The target is the bacterial protein CsaA, a putative export-related chaperone.

Target sequence: MFCSGRRPTAPGGGMQTISWNEFELVELRTGTVLDVQEFPQARTPAYIITVDFGDEIGVKKTSARVTHLYSRESLVGRQVLGVVNFPPRQIGPVRSEFLLTGFVQGDGSVVLAVPERPVANGLKLA

Starting binder, a nanobody, with each chain numbered sequentially from its first residue: QVQLQESGGGLVQAGGSLRLSCAASGSSEPVLSWGWYRQAPGKQREFVAISADKSTYEAGSVKGRFTISRDNAKNTVYLQMNSLEPEDTAVYYCNVNVGNDKYWGQGTQVTVSA

Predicted starting complex, target first:
């Protein structure tokens, strides 16, 4: 199936290739979870998560569907990877300012993507 | 195995101040973050403050009155508690994150009398 877009893609199937510049457009940054709140207004179970992405980017909030595997206490103080250059989106009373990244498993649970070792906040994934 | 030693709790009159300390030992890896939690009688344990990297964050209920700080050379975190109120009476717990593991102290009692 050919998907339309700004550049042609190979017809018939397979994984579309990207350029180095396209990879670099995504601002995946390290951060540390500072606060996790219940989000009872969410239609699917979620938390409101506050993350420090370092001095350049600052502190940002999002909602994330990570309640299956993580308690609020288990999340506070952990490092995570977030995409910080999406436009903010309003989700009920919450303005989501980044995408918390992870891997969606077959049962719908999410395993967070994290730095393998402690790093400074705000480092860009390369 | 990480061990945490808390100190500085006690009895204080409303409006007073206390400074809690928590020293970590036994870790071969750096502490990723330092936190304070508290549990009042009959209530669930609640978040108070965290120090991680260059940032601190205090819960709304204590913001402006409590300040978290740390001394990396002493492997110690502090909680400066000012303008204490009877509602701040609780057992205060230190916690740390080291890698993917979270460790807790035994807690120190803070009692604020009217």
């Amino acid at each position: 199936m050919f998907c339309s877009g700004r550049r042609p893609t190979a017809p018939g199937g397979g994984m579309q290739t990207i350029s180095w510049n396209e990879f670099e457009l995504v601002e995946l940054r390290t951060g540390t979870v500072l606060d996790v709140q219940e989000f009872p207004q969410a239609r699917t179970p979620a938390y409101i998560i506050t993350v420090d992405f370092g001095d350049e980017i600052g502190v940002k909030k999002t909602s994330a569907r990570v309640t299956h595997l993580y308690s609020r206490e288990s999340l506070v103080g952990r490092q995570v990877l977030g995409v910080v250059n999406f436009p903010p989106r309003q989700i009920g009373p919450v303005r989501s300012e980044f995408l918390l990244t992870g891997f969606v498993q077959g049962d719908g649970s999410v395993v967070l993507a994290v730095p393998e070792r402690p790093v400074a906040n705000g480092l860009k994934l390369a | 195995q990480v061990q945490l030693q808390e100190s500085g709790g006690g009895l204080v009159q409303a409006g007073g101040s206390l400074r809690l300390s928590c020293a970590a030992s036994g870790s071969s890896e750096p502490v990723l973050s330092w936190g304070w939690y508290r549990q009042a009688p009959g209530k669930q344990r609640e978040f108070v403050a965290i120090s991680a990297d260059k940032s601190t964050y205090e819960a709304g209920s204590v913001k402006g009155r409590f300040t978290i700080s740390r001394d990396n050379a002493k492997n110690t975190v502090y909680l400066q508690m000012n303008s204490l109120e009877p509602e701040d009476t609780a057992v205060y717990y230190c916690n740390v994150n080291v890698g993917n593991d979270k460790y807790w102290g035994q807690g120190t009692q803070v009692t604020v009398s009217a």

The structures are modelled, and every effect on binding reported here comes from a computed interface score, not from an experiment.

Trial 1. What happens if the starting design, the first incumbent, takes p.Leu32Phe + p.Ile50Asn + p.Asn97Asp + p.Asn100Ser? In CDR1, Leu32 rests against target Arg78, Gln79 and Pro118. In CDR2, Ile50 sits against target Leu34 and Val76. In CDR3, Asn97 hydrogen-bonds to the backbone of target Val76 and touches Gly77, while Asn100 only grazes Arg78.

Prediction: the variant ranks much worse, and the incumbent stays. The model finds no placement it can trust, so no new contacts can be read. One likely factor is Asn50, which sets a polar side chain where a greasy one met Leu34 and Val76, but the four substitutions are not separated.

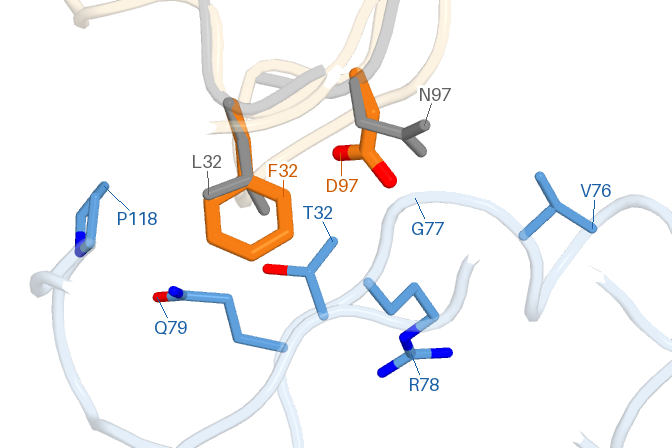
p.Leu32Phe and p.Asn97Asp near target Val76, Gly77, Arg78 and Pro118, with the old side chain gray, the new one orange and the target blue. Dashes in these pictures mark polar contacts in a single prediction; only those that persist from model to model count as bonds in the text.

Trial 2. How does the incumbent respond to p.Leu32His + p.Lys102Val? Leu32 has the contacts just described. Lys102, in CDR3, hydrogen-bonds to the backbone of target Glu73 and Val76 and lies against Ser74.

Prediction: the pair is expected to be a weaker binder, so the incumbent is unchanged. His32 now hydrogen-bonds to target Thr32 and touches Gln79, but Val102 holds no steady contact. Valine's short, nonpolar side chain probably cannot replace the lysine's hydrogen bonds.

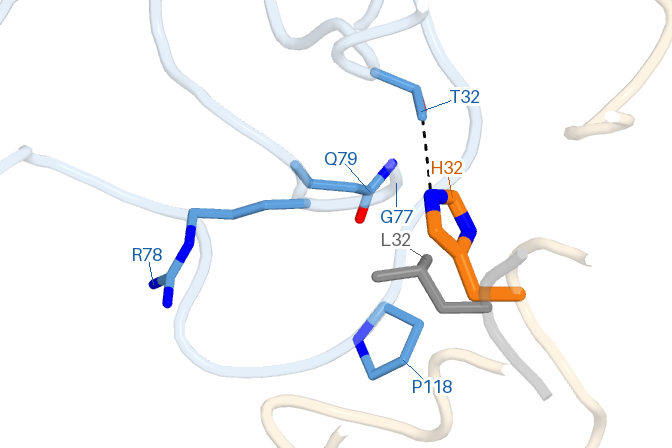
p.Leu32His beside target Thr32, Gln79 and Pro118.

Trial 3. What does p.Asn97Ser do on its own? Asn97 supplies the hydrogen bond to the backbone of target Val76 and contact with Gly77.

Prediction: this single substitution ranks much worse and is not kept. The modelled complex is too uncertain to show what Ser97 touches. Serine is smaller than asparagine, so it may fill the space beside Gly77 less well.

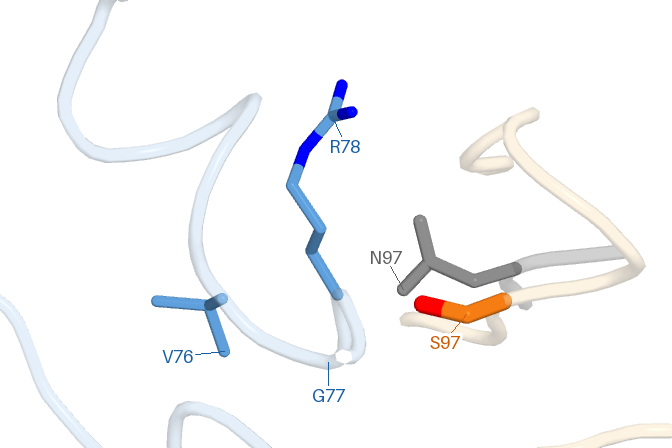
p.Asn97Ser facing target Val76, Gly77 and Arg78.

Trial 4. Can the incumbent take p.Ser33Thr + p.Ala52Phe? Ser33, in CDR1, hydrogen-bonds to the backbone of target Gly77 and rests on that residue. Ala52, in CDR2, touches target Thr32.

Prediction: it is expected to be a much weaker binder, and the incumbent remains. Neither new side chain can be placed reliably. Phenylalanine is far larger than alanine and may not fit at position 52, though Thr33 could share the blame.

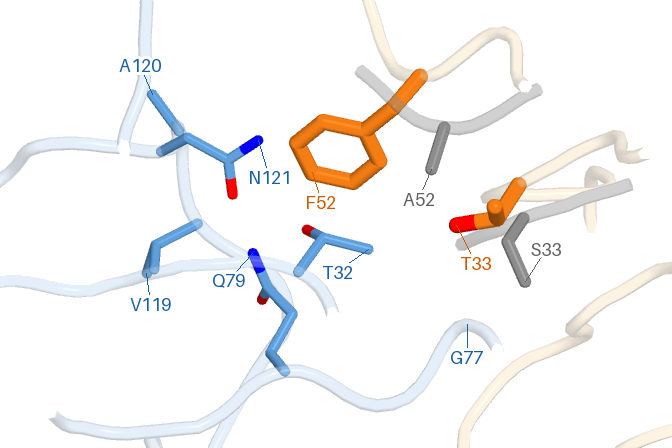
p.Ala52Phe and p.Ser33Thr near target Thr32, Gly77 and Asn121.

Trial 5. What if CDR3 changes at two places, p.Asn97Trp + p.Lys102Thr? Asn97 reaches target Val76 and Gly77; Lys102 reaches the backbone of Glu73 and Val76 and lies against Ser74.

Prediction: much worse is where this pair ranks, leaving the incumbent in place. The model does not settle on a dependable complex. Threonine is shorter than lysine and uncharged, so it may fail to reach the same partners; what Trp97 contributes cannot be told from this trial.

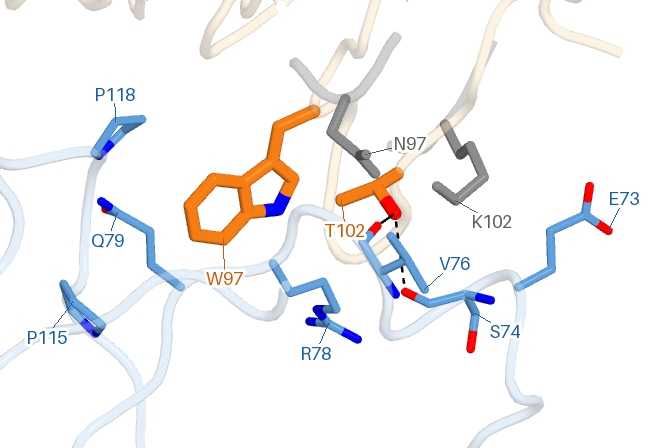
p.Asn97Trp and p.Lys102Thr with target Glu73, Ser74, Val76 and Arg78.

Trial 6. How do two neighboring CDR1 substitutions fare, p.Leu32Phe + p.Ser33Asn? Leu32 sits against target Arg78, Gln79 and Pro118, and Ser33 hydrogen-bonds to the backbone of Gly77.

Prediction: the double variant ranks worse, and the incumbent holds. Its pose is too doubtful for contacts to be read. Both new side chains are larger than the old ones, so crowding is a possible cause, with no way to say which matters more.

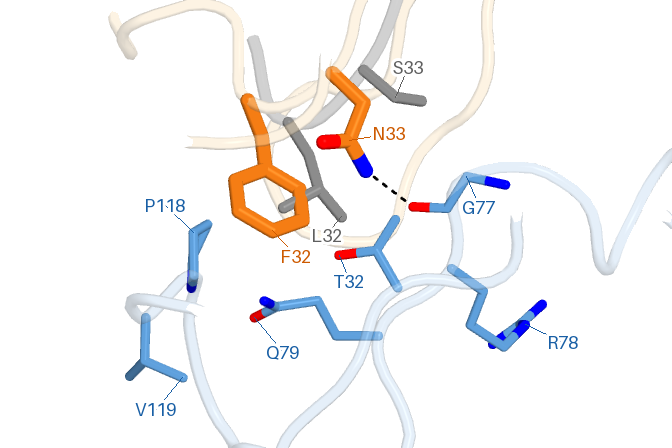
p.Leu32Phe and p.Ser33Asn around target Gly77, Arg78, Gln79 and Pro118.

Trial 7. What follows from p.Asp53His + p.Tyr57Arg + p.Asn97Gln + p.Lys102His? In CDR2, Asp53 hydrogen-bonds to target Asn121, both side chain and backbone, and Tyr57 lies against Leu34 and Asp35 with a hydrogen bond to Asp35. Asn97 and Lys102 have the contacts given above.

Prediction: the set is expected to be a weaker binder, and the incumbent stays. Arg57 forms salt bridges with target Asp52 and Asp55 and hydrogen-bonds to the backbone of Gly54, while His102 keeps a hydrogen bond to the backbone of Val76. His53 and Gln97 make only marginal contact. The binder also shifts: framework Tyr37 gains contacts with Leu34 and Val76, but Ser33 loses Gly77 and Leu32 loses Gln79. Those losses may outweigh the new charge pairs.

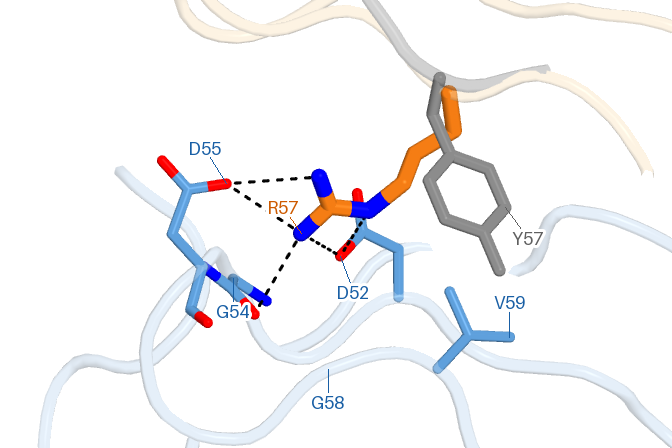
p.Tyr57Arg near target Asp52, Gly54 and Asp55, with the old binder laid onto the new pose.

Trial 8. What does p.Ser33Gly do alone? Ser33 both hydrogen-bonds to the backbone of target Gly77 and rests against it.

Prediction: the glycine variant ranks much worse, so Ser33 is retained. No reliable arrangement emerges from the model. Glycine has no side chain to offer, which probably costs the contact with Gly77.

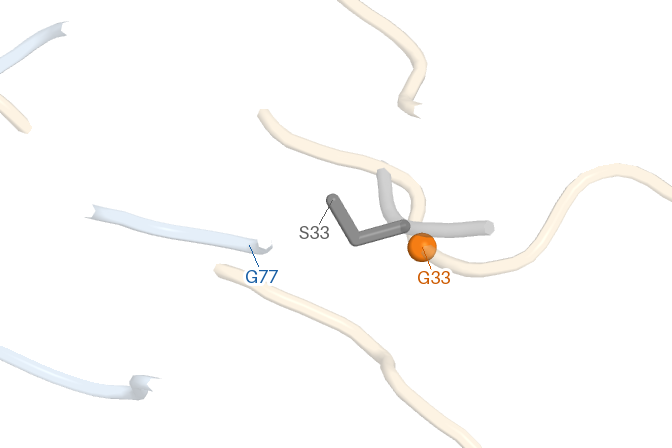
p.Ser33Gly opposite target Gly77.

Trial 9. Can CDR2 accept two tyrosines, p.Ala52Tyr + p.Ser55Tyr? Ala52 touches target Thr32, and Ser55 hydrogen-bonds to target Asp52.

Prediction: this is expected to be a much weaker binder, and neither tyrosine is carried forward. The new side chains have no trustworthy position. Tyrosine's bulk in place of alanine is a plausible problem at position 52, but the trial does not isolate it.

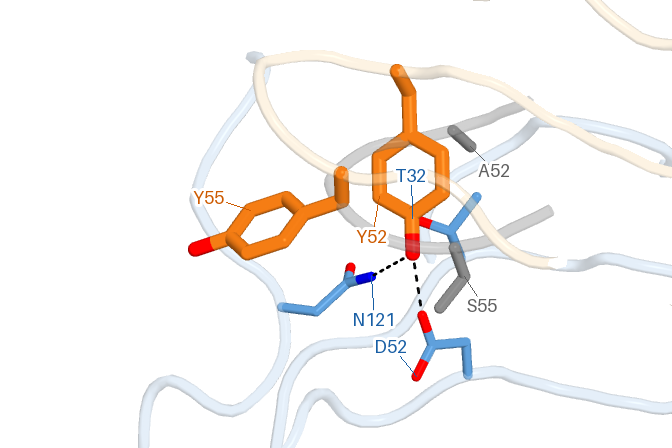
p.Ala52Tyr and p.Ser55Tyr with target Thr32, Asp52 and Asn121.

Trial 10. What is the effect of p.Tyr57Arg by itself? Tyr57 rests on target Leu34 and Asp35 and hydrogen-bonds to Asp35.

Prediction: it ranks worse, and the incumbent keeps its place. Arg57 again pairs with target Asp52 and Asp55 and hydrogen-bonds to the backbone of Gly54. The same shift appears as in trial 7, with Tyr37 gaining Leu34 and Val76 while Ser33 loses Gly77 and Leu32 loses Gln79. Arginine's positive charge suits the aspartates, yet following them seems to cost contacts in CDR1.

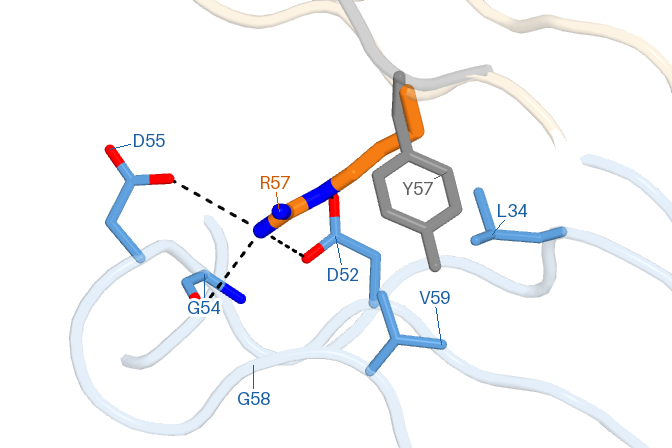
p.Tyr57Arg near target Leu34, Asp52, Gly54 and Asp55, with the old binder laid onto the new pose.

Trial 11. How does p.Ile50Ser + p.Ser55Phe behave? Ile50 lies against target Leu34 and Val76, and Ser55 hydrogen-bonds to target Asp52.

Prediction: the pair ranks much worse and is dropped. The model gives no firm view of either residue. Small, polar Ser50 is probably a poor match for Leu34 and Val76, although Phe55 may also contribute.

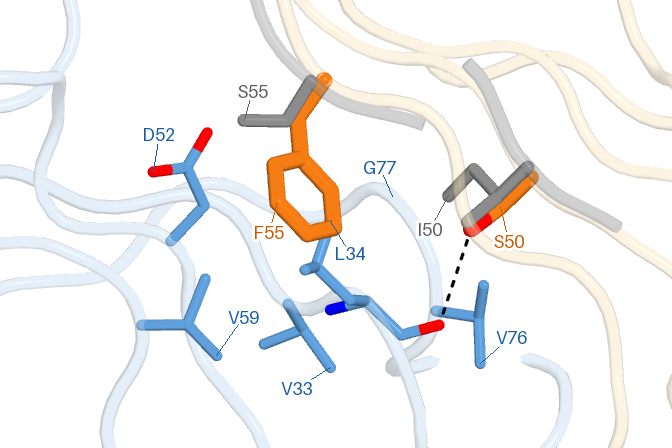
p.Ile50Ser and p.Ser55Phe among target Leu34, Asp52, Val59 and Val76.

Trial 12. What if Asp53 alone changes, p.Asp53Val? Asp53 hydrogen-bonds to the side chain and backbone of target Asn121.

Prediction: the valine variant is expected to be a much weaker binder, and Asp53 remains. Its placement cannot be trusted. Valine's side chain cannot hydrogen-bond, which likely leaves polar Asn121 without its partner.

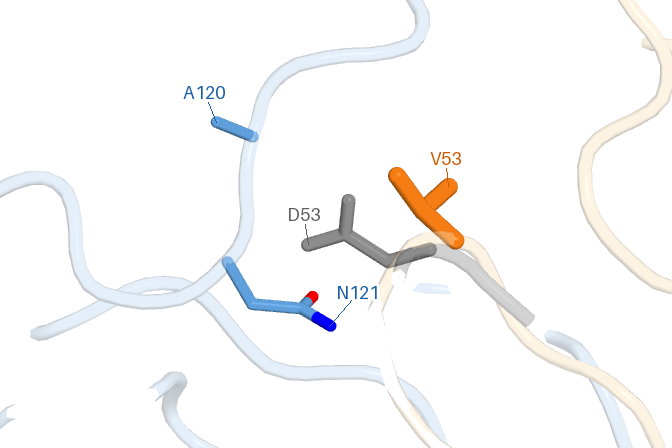
p.Asp53Val beside target Ala120 and Asn121, with the variant laid onto the earlier pose.

Trial 13. Do smaller nonpolar side chains serve, as in p.Leu32Ala + p.Ile50Val? Leu32 touches target Arg78, Gln79 and Pro118; Ile50 touches Leu34 and Val76.

Prediction: the pair ranks about level with the incumbent, which is kept. Ala32 still meets Pro118 but loses the other two residues, while Val50 retains both of its partners. Valine, being nonpolar too, probably preserves the greasy contact.

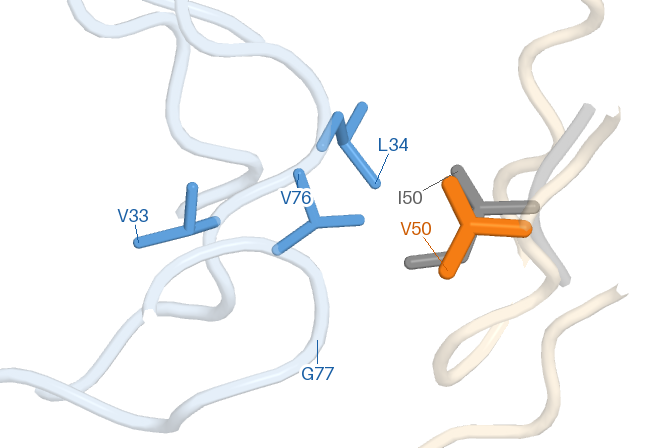
p.Ile50Val against target Leu34 and Val76.

Trial 14. What does p.Ala52Gly do? Ala52 contributes one small contact, with target Thr32.

Prediction: a much weaker binder is expected, so Ala52 stays. No dependable pose is available. Glycine removes the side chain that met Thr32, but losing so small a contact does not by itself explain so large a drop.

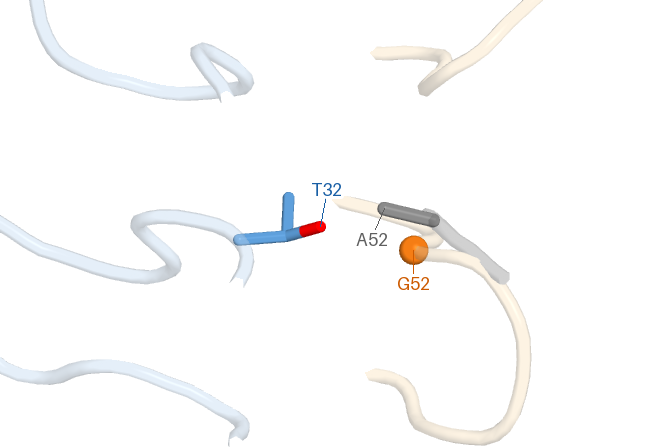
p.Ala52Gly facing target Thr32.

Trial 15. What happens with p.Ser55Arg alone? Ser55 hydrogen-bonds to target Asp52 and rests against it.

Prediction: the variant ranks better and becomes the new incumbent, carrying Arg55. The arginine forms a salt bridge with target Asp52 and also lies along Val59. Ala52 loses its contact with Thr32, and Asp53 no longer rests on Asn121. The attraction between opposite charges at Asp52 likely makes up for this.

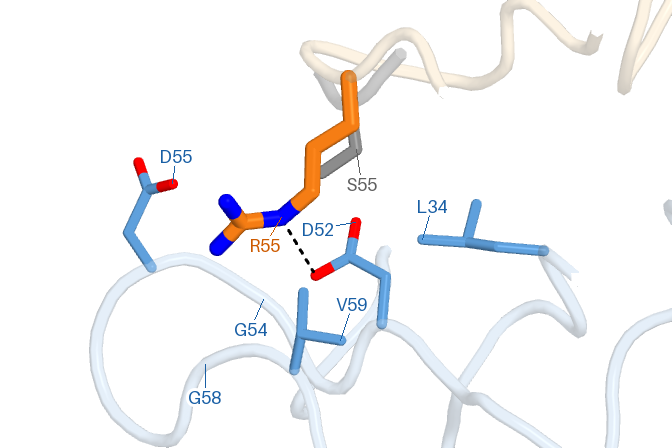
p.Ser55Arg with target Asp52, Gly54 and Val59.

Trial 16. Starting now from the Arg55 design, what does p.Ser33Ala + p.Tyr57His do? In this incumbent Ser33 only grazes target Gly77. Tyr57 lies against Leu34 and Asp35 and hydrogen-bonds to Asp35.

Prediction: the pair is expected to be a stronger binder, and both substitutions are carried forward. Ala33 rests more firmly on Gly77. His57 still touches Leu34 and Asp35 but without the hydrogen bond, and Asn97 loses its hydrogen bond to the backbone of Val76. Small, nonpolar Ala33 may suit Gly77, yet the contacts do not fully explain the gain.

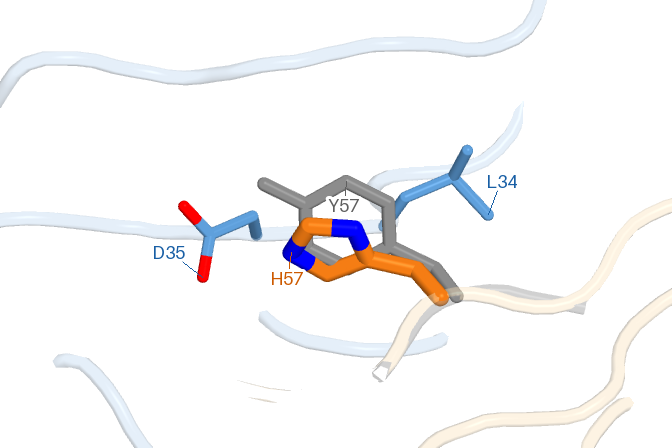
p.Tyr57His beside target Leu34 and Asp35.

Trial 17. Does p.Asn100Leu change the new incumbent? Asn100, in CDR3, has no steady contact with the target here.

Prediction: the two designs rank about the same, and Asn100 is kept. Leu100 comes only lightly near target Val114, Pro115 and Glu116. So slight a contact probably adds little.

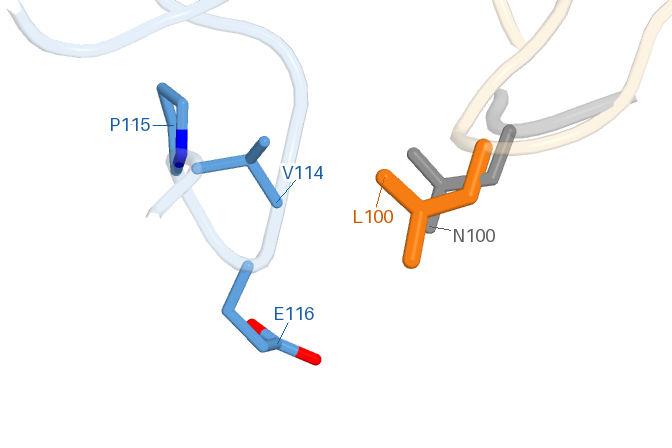
p.Asn100Leu near target Val114, Pro115 and Glu116.

Trial 18. What if p.Val31Ile + p.Arg55Ser + p.His57Tyr + p.Asn97Leu are made together? Val31 has no steady target contact. Arg55 pairs with target Asp52, hydrogen-bonds to the backbone of Gly54 and lies against Leu34 and Val59. His57 rests on Leu34 and Asp35, and Asn97 on Gly77.

Prediction: this set ranks much worse, and the incumbent stands. Ile31 still touches nothing steadily, Ser55 keeps only a hydrogen bond to Asp52, Tyr57 holds the same neighbors as His57, and Leu97 reaches Gly77 and Arg78. Phe47 gains Asp35 and the backbone of Asn100 hydrogen-bonds to target Arg78, but Lys54 loses its salt bridge with Asp55. Less charge pairing with the target's aspartates is a likely cause, though the substitutions are not separated.

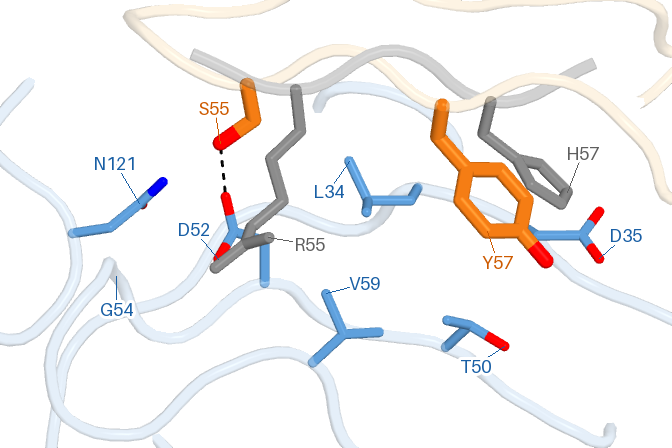
p.Arg55Ser and p.His57Tyr near target Leu34, Asp35, Asp52 and Gly54.

Trial 19. How does the incumbent respond to p.Glu29Leu + p.Leu32Gln + p.Asp53Gln + p.Asn97Trp? Glu29, in CDR1, has no steady target contact. Leu32 touches Pro118, Asp53 sits close to the like-charged target Asp52, and Asn97 rests on Gly77.

Prediction: it ranks better, and all four substitutions enter the new incumbent. Leu29 still makes no steady contact. Gln32 hydrogen-bonds to the backbone of Gly77 and touches Gln79 and Pro118. Gln53 hydrogen-bonds to Asn121 and to the backbone of Val119 and Asn121. Trp97 hydrogen-bonds to the backbone of Val76 and covers Gly77 and Arg78. Elsewhere, His57 gains a hydrogen bond to Asp35, and Asn100 to the backbone of Pro115 and Glu116. Replacing Asp53 with neutral glutamine likely eases repulsion from Asp52, but no single substitution can claim the gain.

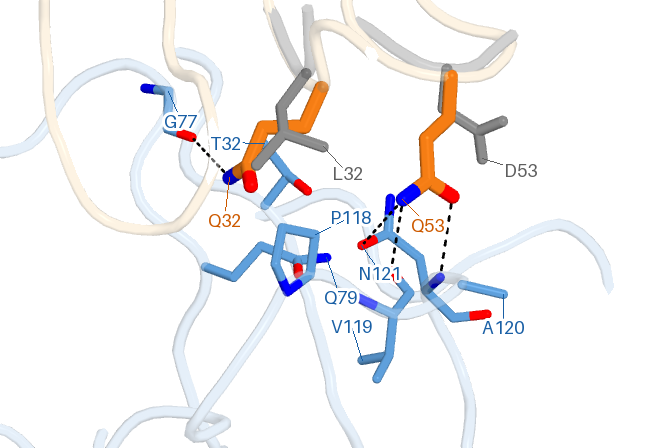
p.Asp53Gln and p.Leu32Gln with target Gly77, Gln79, Val119 and Asn121.

The trial 19 design is the best overall, and is expected to be a far stronger binder than the starting one.

Final binder sequence: QVQLQESGGGLVQAGGSLRLSCAASGSSLPVQAWGWYRQAPGKQREFVAISAQKRTHEAGSVKGRFTISRDNAKNTVYLQMNSLEPEDTAVYYCNVWVGNDKYWGQGTQVTVSA

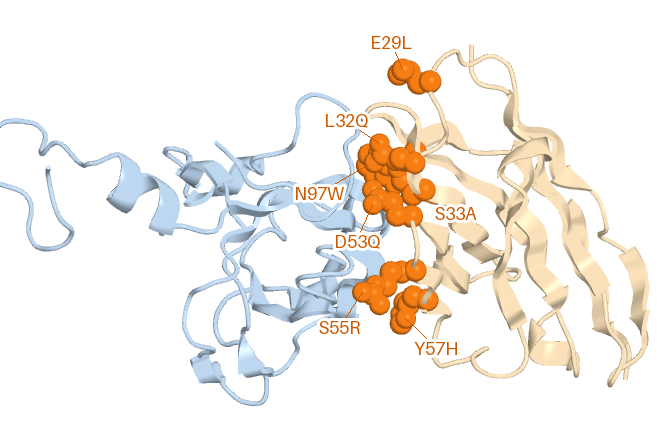
The whole final complex, target pale blue and binder pale orange, with side chains that differ from the start shown as orange spheres.

What, then, do the predictions favor in a binder for this target? The clearest single gain is arginine at position 55, whose positive charge meets target Asp52. Charge must be placed with care, however: arginine at 57 also finds aspartates, but shifts the binder and ranks worse. Tyrosine or histidine there lies against Leu34 and Asp35.

Position 50 favors a nonpolar side chain, isoleucine or valine, against Leu34 and Val76; both sets that put a polar residue there fare badly. Position 53 favors a side chain that can hydrogen-bond near Asn121. Valine fails there alone, while neutral glutamine appears in the best design.

Small residues look right at 33 and 52, but glycine is to be avoided at both. Alanine at 33 comes with a gain shared with His57, and larger residues at either position appear only in losing combinations. Position 32 is more tolerant: alanine roughly holds level in a pair, and glutamine belongs to the best set.

At 97, serine alone is harmful. Tryptophan sits well over Gly77 and Arg78 in the final design, but it also appears in a losing pair with Thr102, so its value may depend on its companions. Lys102 is best kept for the backbone of Glu73 and Val76, since every set that replaces it ranks worse, though none tests it alone. Framework Arg45, never varied, pairs with Glu73 and is sensibly left in place.